The target is the UPF0213 protein PA14_14150 of Pseudomonas aeruginosa.

Target sequence: MSEATAATAAIGKCWSVYLVRAENGALYCGISDDPLRRFDTHCSGKGARFFHSSPARALVYVEACASKGDALRRERAIKALSKRAKERLLVGVPVLREVGEPAI

Starting antibody Fv, numbered sequentially along each chain: VH: QVQLVQSGAEVKKPGASVKVSCKAFGYTFTNAVIHWVRQAPGQGLEWVGWINPLYGNTNYAQKFQGRVTMTRDTSISTAYMELSRLRSDDTAVYYCARLEISPTGYHYFGYWGQGTMVTVSS VL: DIQMTQSPSSVSASVGDRVTIACRASQSIEDDLNWYQQRPGKAPQLLIYAASTLQSGVPSRFSGSGSGTDFTLTINSLQPEDFATYYCQQSYSLPFTFGGGTKLEIK

The predicted pose of the binder on its target:
Amino acid sequence: MSEATAATAAIGKCWSVYLVRAENGALYCGISDDPLRRFDTHCSGKGARFFHSSPARALVYVEACASKGDALRRERAIKALSKRAKERLLVGVPVLREVGEPAI
Amino acid sequence: QVQLVQSGAEVKKPGASVKVSCKAFGYTFTNAVIHWVRQAPGQGLEWVGWINPLYGNTNYAQKFQGRVTMTRDTSISTAYMELSRLRSDDTAVYYCARLEISPTGYHYFGYWGQGTMVTVSS
Amino acid sequence: DIQMTQSPSSVSASVGDRVTIACRASQSIEDDLNWYQQRPGKAPQLLIYAASTLQSGVPSRFSGSGSGTDFTLTINSLQPEDFATYYCQQSYSLPFTFGGGTKLEIK
Repeated sequence: MSEATAATAAIGKCWSVYLVRAENGALYCGISDDPLRRFDTHCSGKGARFFHSSPARALVYVEACASKGDALRRERAIKALSKRAKERLLVGVPVLREVGEPAI
Repeated sequence: QVQLVQSGAEVKKPGASVKVSCKAFGYTFTNAVIHWVRQAPGQGLEWVGWINPLYGNTNYAQKFQGRVTMTRDTSISTAYMELSRLRSDDTAVYYCARLEISPTGYHYFGYWGQGTMVTVSS
Repeated sequence: DIQMTQSPSSVSASVGDRVTIACRASQSIEDDLNWYQQRPGKAPQLLIYAASTLQSGVPSRFSGSGSGTDFTLTINSLQPEDFATYYCQQSYSLPFTFGGGTKLEIK
């Protein structure tokens, strides 16, 4: 990628790659067309098995993609990053939602 | 092509408020975080804060907490910065900038507005 | 907050000269360092990110080096358009902070 990553507009169902911070500090990467609701599903215990041993705490990154296929490719790329490189992604962006915040 | 166009210069008295706009062109406005940076005359650059236009969430430098409010109107692709209880040392050029994030997570400001001069004088 | 210290604050140089500008961080920022050029009356423009990666369209006479706390911007064979003010900026943690600037003037 030669240019900086940018989010796609969220009106309508746009596929995104997202990161969730667990209580133990680990980062979970997934894709969704509604990352806020998917985060709430993770927080309820009905989401990814990743959170069974360390509950979800915060939605810390969302990157909109042009298609589901692009989101899957980007997910693979992000999963291949070291933890330090994943942490770097988060520095300049605000936390989007924390556990206990109202769902829409 | 990406462009950020800011509102015109402002002259204010101490104690007043100012609201600067930053209109985005050439990209989907909600795709990137907007940061605000100011520069006093003859001086360096100082970070003020950011807004994520997608969700409307913000973060402000502690120096400005309580005096700055950043908002946006996604229907017109415009970000706003409002600074209240102005003092003479708030005299500066205020820039909006689009945060770029490289594929491996490096952050930088690739696109800047032209700047808005805010002069605070009695 | 991470403090960024630039030196020198100004440099007088001639077209064709080689100039080196230093930037020091108050703690390690790894390679999360950017360099900007600012011409009088204009917004800053990115030159280098990730300490050493040239932004697209930036002439190859610009180069950046360093990691950790000590960083250098080098301009080889100065051109008339290079007389400007240069700022380093760390992107390691919030708040993002800038160096005080280095003004490059014609000798």

All structures and effects on binding described here are computed rather than measured.

The first candidate carries asparagine in place of VH Leu99, valine in place of VH Ile101 and arginine in place of VL Asp32. These substitutions are predicted to render it less potent at binding than the starting design, which serves as the template. In the template, VH Leu99 rests against target Gly92, VH Ile101 forms a backbone-to-backbone hydrogen bond with target Thr5, and VL Asp32 makes salt bridges to target Arg84 and Arg88. The charge reversal is a natural suspect, but the candidate cannot be placed reliably on the target.

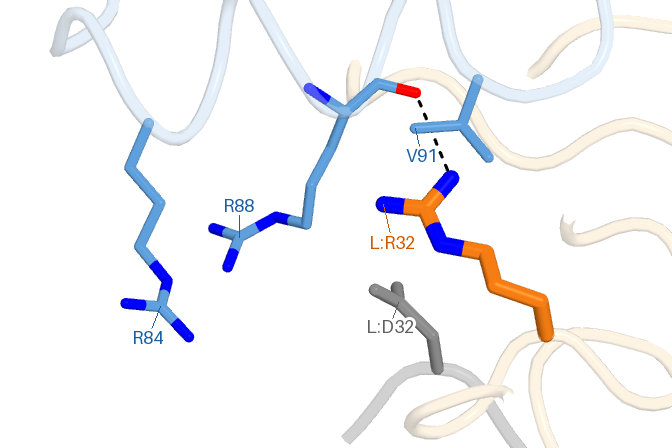
Arginine in place of VL Asp32, with target Arg84, Arg88 and Val91; old side chains are gray, new ones orange and target residues blue. Here and below, any dashes link polar atoms that lie close in one sampled model; the text counts only contacts that most of the models share.

Tyrosine in place of VH His107, phenylalanine in place of VH Tyr108 and valine in place of VL Tyr92 leave the Fv a weaker predicted binder. VH His107 hydrogen-bonds to the target backbone at Arg88, Leu89 and Gly92, VL Tyr92 lies against target Arg84, and VH Tyr108 only grazes target Ala4. The new arrangement is uncertain, though tyrosine may be too large to reproduce the histidine's bonds.

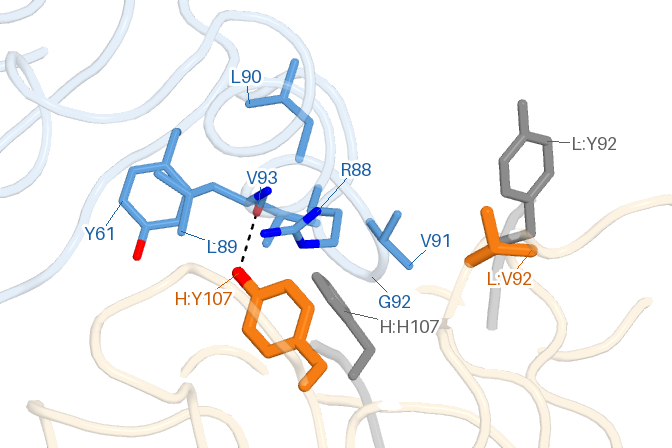
Tyrosine in place of VH His107 and valine in place of VL Tyr92, with target Tyr61 and Arg88 through Val93.

The next candidate has threonine in place of VH Asn57, valine in place of VH Ile101 and arginine in place of VL Asp32. Next to the template, it is predicted to bind worse. VH Asn57 touches target Pro94 and hydrogen-bonds to the backbone of target Val95. Threonine may not reach as far, but no dependable structure confirms this, and the other substitutions could account for the loss.

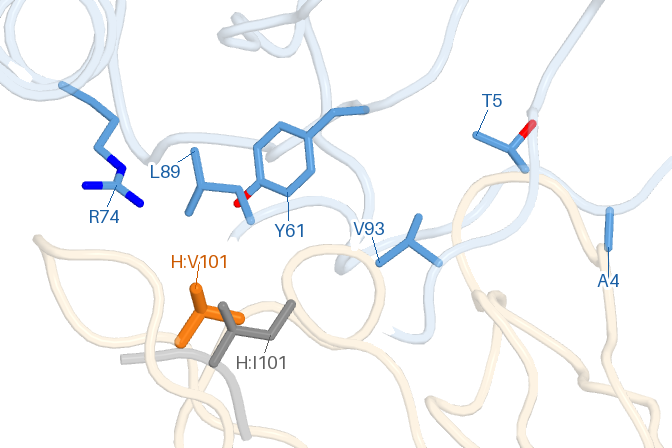
Valine in place of VH Ile101, with target residues including Thr5, Tyr61 and Leu89.

The form with arginine in place of VH Thr30, leucine in place of VH Pro53 and tyrosine in place of VH Gly105 is expected to grip the target less tightly. VH Thr30 brushes target Ala7 and Thr8, VH Gly105 brushes target Arg88 and Leu89, and VH Pro53 makes no lasting contact. These marginal contacts do not explain the result, and the new pose is doubtful. Replacing proline and glycine may alter the shapes of their loops.

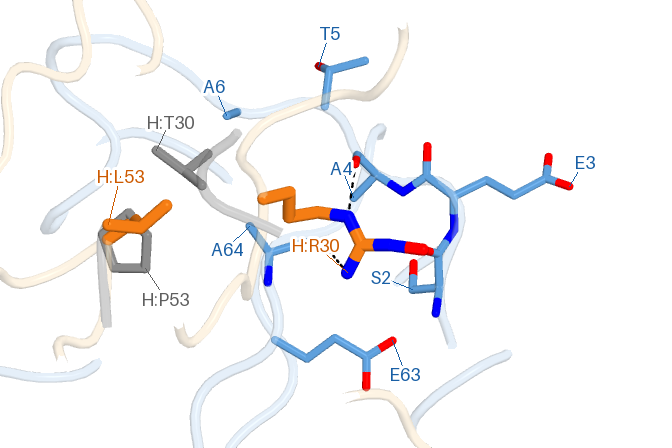
Arginine in place of VH Thr30 and leucine in place of VH Pro53, with the old binder overlaid on the new pose and target Ser2 through Ala6, Glu63 and Ala64 drawn.

Arginine in place of VL Asp32, on its own, renders the Fv less potent in predicted binding. Although the resulting geometry is unresolved, a simple inference is available: a carboxylate paired with target Arg84 and Arg88 gives way to a positive charge that should repel them.

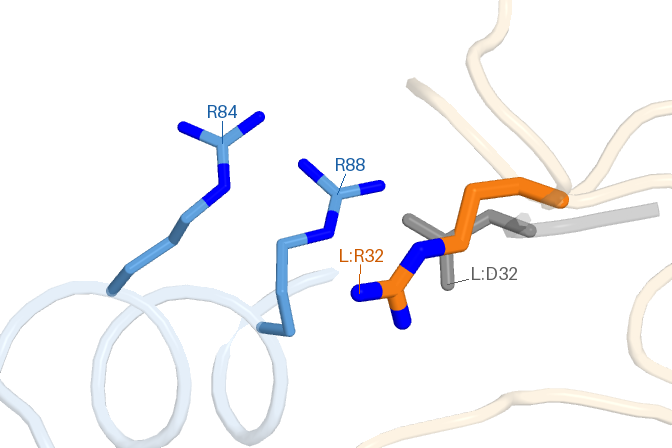
Arginine in place of VL Asp32, with target Arg84 and Arg88.

Isoleucine in place of VH Thr28, methionine in place of VH Leu54 and tryptophan in place of VH Glu100 are computed to leave the Fv a weaker binder. VH Thr28 skims target Ala7 and Ala9, VH Glu100 skims target Ala4, and VH Leu54 has no consistent partner. With so little contact beforehand and no trustworthy pose afterward, the loss is unexplained.

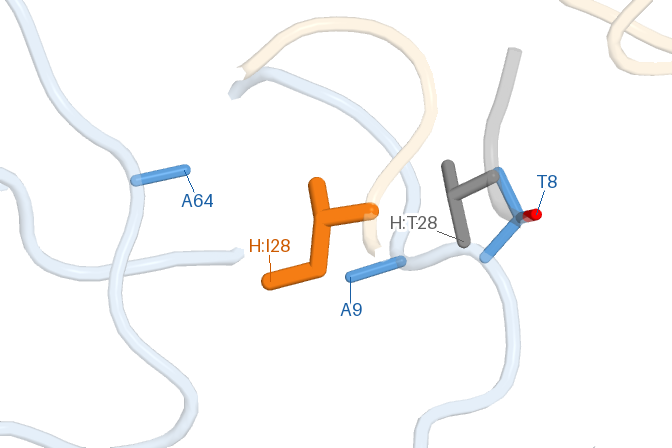
Isoleucine in place of VH Thr28, with target Thr8, Ala9 and Ala64.

Compared with the template, a candidate with aspartate in place of VH Asn31 and arginine in place of both VH His107 and VL Asp32 is predicted to bind worse. VH Asn31 contacts target Ala6 and bonds to the backbone of target Thr8. The new contacts are uncertain, but both arginines replace partners of target Arg88, so repulsion is plausible.

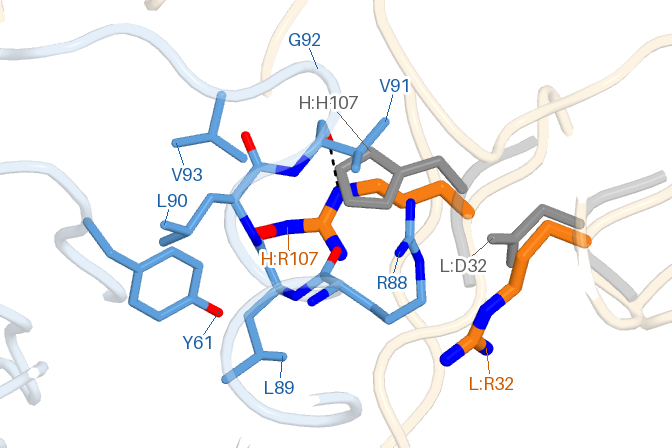
Arginine in place of VH His107 and VL Asp32, with target Tyr61 and Arg88 through Val93.

The form with lysine in place of VH Asn57 and arginine in place of VL Asp32 is predicted to grip about as tightly as the template. It gives up both the amide that bonds to target Val95 and the carboxylate that meets target Arg84 and Arg88. Since the VL substitution alone is unfavorable, the lysine may compensate, but the pose is too uncertain to show how. The template is unchanged.

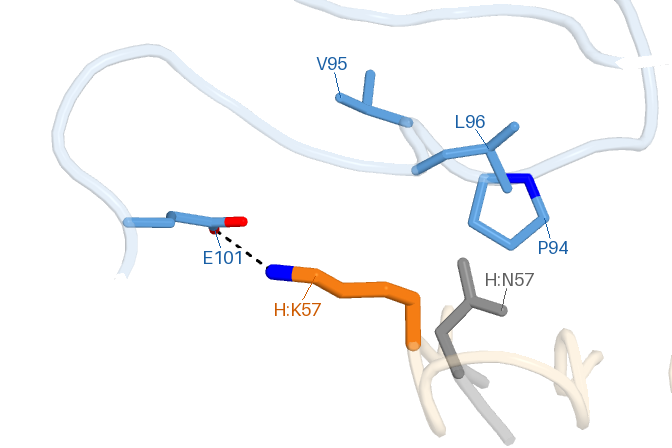
Lysine in place of VH Asn57, with target Pro94, Val95, Leu96 and Glu101.

Valine in place of VH Ile101, now by itself, is expected to render the Fv less potent at binding. The original hydrogen bond to target Thr5 uses backbone atoms that valine also has, so it does not explain the difference. The shorter side chain may fill space less well, a conjecture in the absence of a reliable structure.

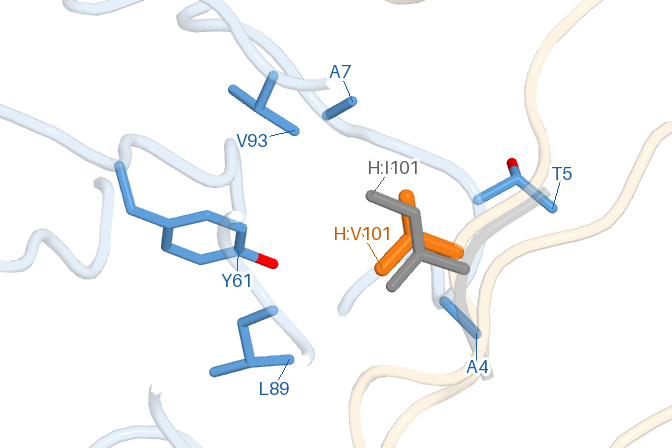
Valine in place of VH Ile101, with target residues including Thr5, Tyr61, Leu89 and Val93.

Tryptophan in place of both VH Tyr55 and VH Asn57, with isoleucine in place of VH Thr104, leaves a weaker predicted binder. In the template, VH Tyr55 leans on target Leu36 and Leu96, VH Asn57 holds target Pro94 and Val95, and the backbone of VH Thr104 bonds to target Arg88. Neighboring indole rings might crowd CDR-H2, though where this candidate sits is unclear.

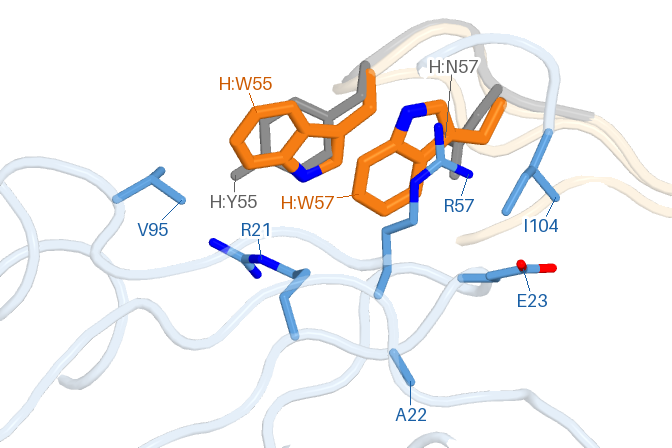
Tryptophan in place of VH Tyr55 and VH Asn57, with the old binder overlaid on the new pose and target Arg21 through Glu23, Arg57, Val95 and Ile104 drawn.

Set beside the template, a candidate with leucine in place of VH Glu100, glycine in place of VH Thr104 and arginine in place of VL Asp32 is predicted to bind worse. Its pose is unsettled. VH Glu100 has only a glancing contact with target Ala4 to lose, while glycine could loosen the CDR-H3 backbone that bonds to target Arg88. The charge reversal opposite target Arg84 and Arg88 may suffice by itself.

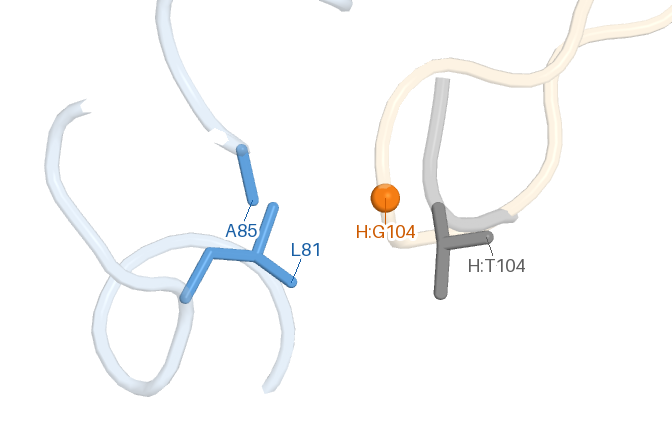
Glycine in place of VH Thr104, with target Leu81 and Ala85.

Another candidate combines phenylalanine in place of VH Asn52 with glutamine in place of both VH His107 and VL Ser93. This form is predicted to grip the target far more tightly than the template does. VH Phe52 keeps the contact with target Pro94 and extends to Leu96, offering a nonpolar ring to nonpolar side chains. VH Gln107 preserves the hydrogen bonds to the target backbone at Arg88, Leu89 and Gly92, while VL Gln93, like the serine, merely grazes target Val91. Elsewhere, VH Thr104 gains contact with target Leu81. Added hydrophobic contact is a likely contributor, but no single substitution can be credited. This candidate becomes the template.

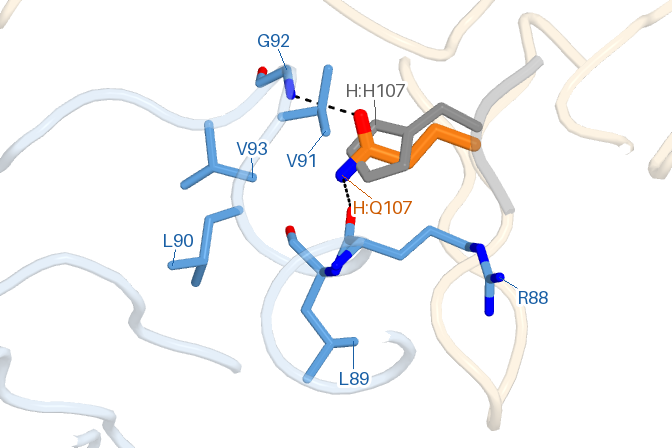
Glutamine in place of VH His107, with target Arg88 through Val93.

On this template, aspartate in place of VH Asn31, leucine in place of VH Phe52 and glycine in place of VL Tyr92 render the Fv less potent in predicted binding. VH residue 31 trades a contact with target Ala64 for contact with Ala6 and hydrogen bonds to Thr8. VH Leu52 still meets target Pro94 and Leu96 and adds Thr8, but VL Gly92 loses target Arg84, and VH Thr104 leaves target Leu81. The gains near the target's N-terminus apparently do not repay these losses.

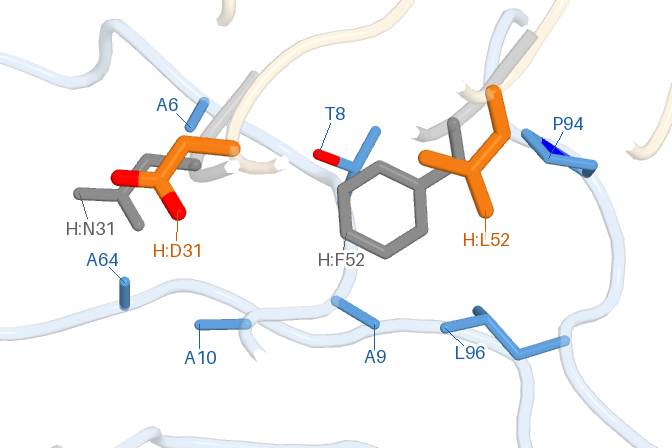
Aspartate in place of VH Asn31 and leucine in place of VH Phe52, with target residues including Ala6, Thr8, Ala64, Pro94 and Leu96.

Threonine in place of VH Phe52, valine in place of VH Asn57 and aspartate in place of VL Tyr92 are computed to leave a weaker binder. Both new VH residues retain target Pro94 but lose Leu96, and valine has no polar side chain to bond to the backbone of target Val95. VL Asp92 forms no salt bridge with target Arg84 to replace the tyrosine's contact. Any of these changes may contribute.

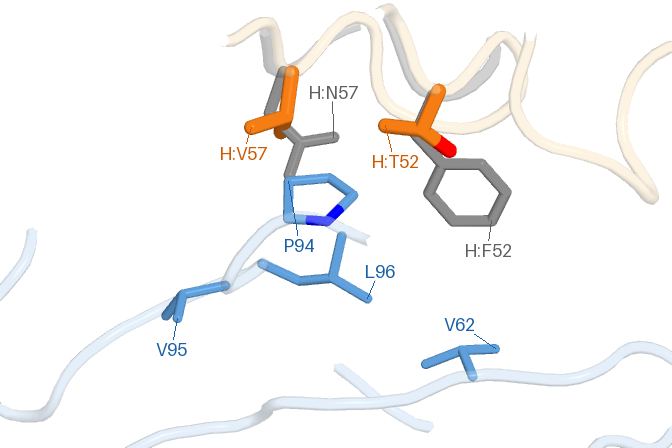
Valine in place of VH Asn57 and threonine in place of VH Phe52, with target Val62 and Pro94 through Leu96.

Next to the template, the candidate with asparagine in place of VH Gln107 is predicted to bind better. The shorter amide keeps the bonds to the target backbone at Arg88 and Gly92, while giving up the bond to Leu89 and the contact with Val91. VH Val33 now reaches target Pro94. The contacts alone do not explain the gain, though a compact side chain may let the surfaces settle closer. VH Asn107 joins the template.

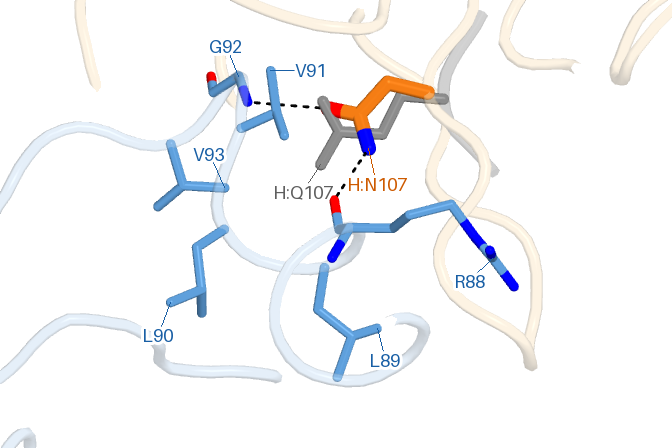
Asparagine in place of VH Gln107, with target Arg88 through Val93.

The form with leucine in place of both VH Trp50 and VH Tyr106 is predicted to grip far more tightly. VH Leu50 keeps target Pro94 but releases Val93, and VH Leu106 lies against target Arg88 as the tyrosine does. VH Val33 loses target Pro94, and VH Thr104 loses its backbone bond to target Arg88. No added contact accounts for the improvement; smaller nonpolar groups may simply fit more easily. Both leucines enter the template, their separate effects unknown.

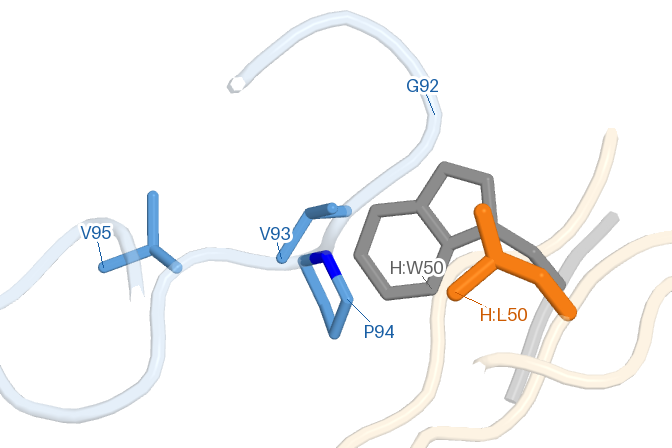
Leucine in place of VH Trp50, with target Gly92 through Val95.

Leucine in place of VH Phe52 and tyrosine in place of VH Asn57 are expected to render the Fv far less potent at binding. Both positions still touch target Pro94 and Leu96. The tyrosine adds target Leu36 and Ile104 and keeps a bond to the Leu96 backbone, but loses the one to Val95. In CDR-H3, VH Pro103 loses its backbone bond to target Arg74 and VH Thr104 parts from target Leu81, suggesting that the pair shifts the Fv on its site.

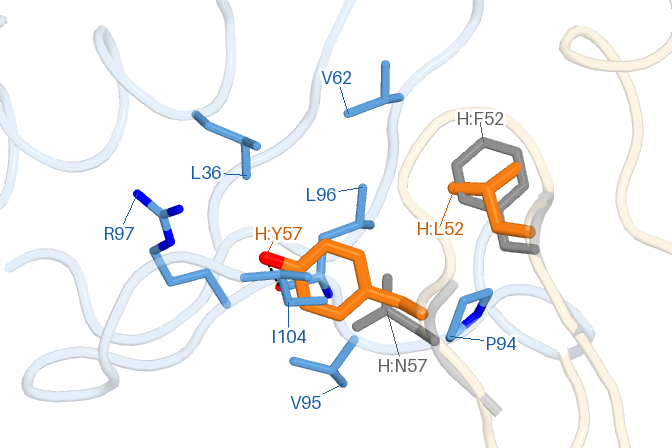
Tyrosine in place of VH Asn57 and leucine in place of VH Phe52, with target Leu36, Val62, Pro94 through Arg97 and Ile104.

Tyrosine in place of VH Gly105 leaves the Fv a weaker predicted binder. Where glycine only skims the surface, tyrosine contacts target Arg74, Leu81 and Leu89 and hydrogen-bonds to Arg74. However, the bonds from VH Pro103 to target Arg74 and from VH Asn107 to target Gly92 disappear, as does the contact of VH Thr104 with target Leu81. The ring seems to gain its place by displacing its neighbors.

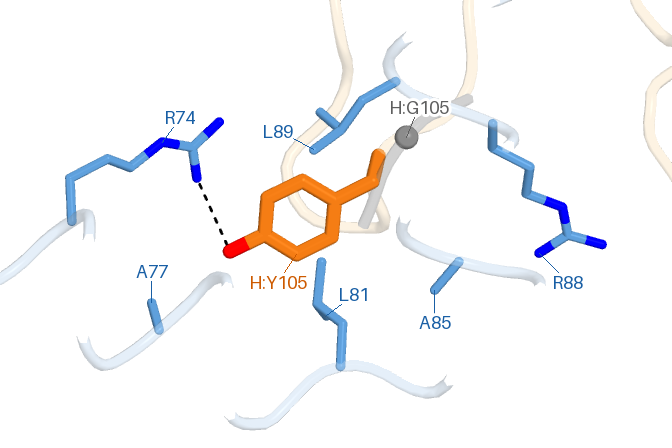
Tyrosine in place of VH Gly105, with target residues including Arg74, Leu81 and Leu89.

The best design overall carries VH Leu50, Phe52, Leu106 and Asn107, together with VL Gln93. Its interface is modelled with confidence, and it is predicted to bind far better than the starting Fv.

Final sequence: VH: QVQLVQSGAEVKKPGASVKVSCKAFGYTFTNAVIHWVRQAPGQGLEWVGLIFPLYGNTNYAQKFQGRVTMTRDTSISTAYMELSRLRSDDTAVYYCARLEISPTGLNYFGYWGQGTMVTVSS VL: DIQMTQSPSSVSASVGDRVTIACRASQSIEDDLNWYQQRPGKAPQLLIYAASTLQSGVPSRFSGSGSGTDFTLTINSLQPEDFATYYCQQSYQLPFTFGGGTKLEIK

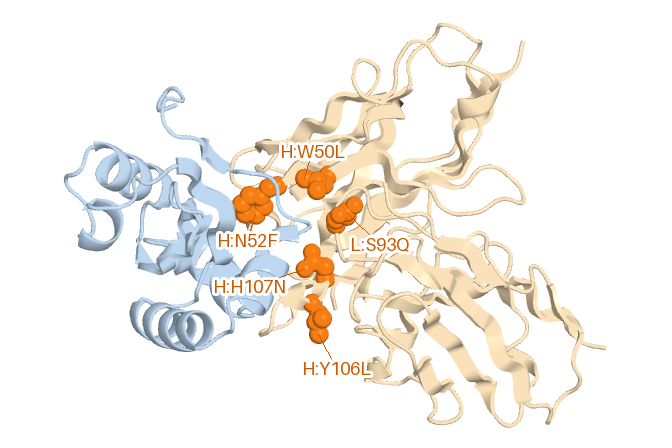
The whole final complex, with the target pale blue, the binder pale orange and side chains that differ from the start as orange spheres.

The predictions favor a binder that covers the target's stretch from Val91 to Leu96 with nonpolar side chains: VH Val33, Leu50, Phe52, Tyr55 and Leu99, and VL Phe96. Set between these, compact polar groups at VH His35, Asn57 and Asn107 hydrogen-bond to the target backbone. The helical target residues Arg84 and Arg88 call for acidic partners, supplied by VL Glu30 and Asp32, with VL Tyr92 and VH Leu106 lying alongside. In CDR-H3, isoleucine is preferred to valine at VH 101, and glycine to tyrosine at VH 105.

The predictions generally disfavor arginine at VL 32, along with combinations that put a large aromatic at VH 57 or remove the rings at VH 52 and VL 92. Against this target, they reward a side chain that fits among its neighbors over one that merely touches more surface.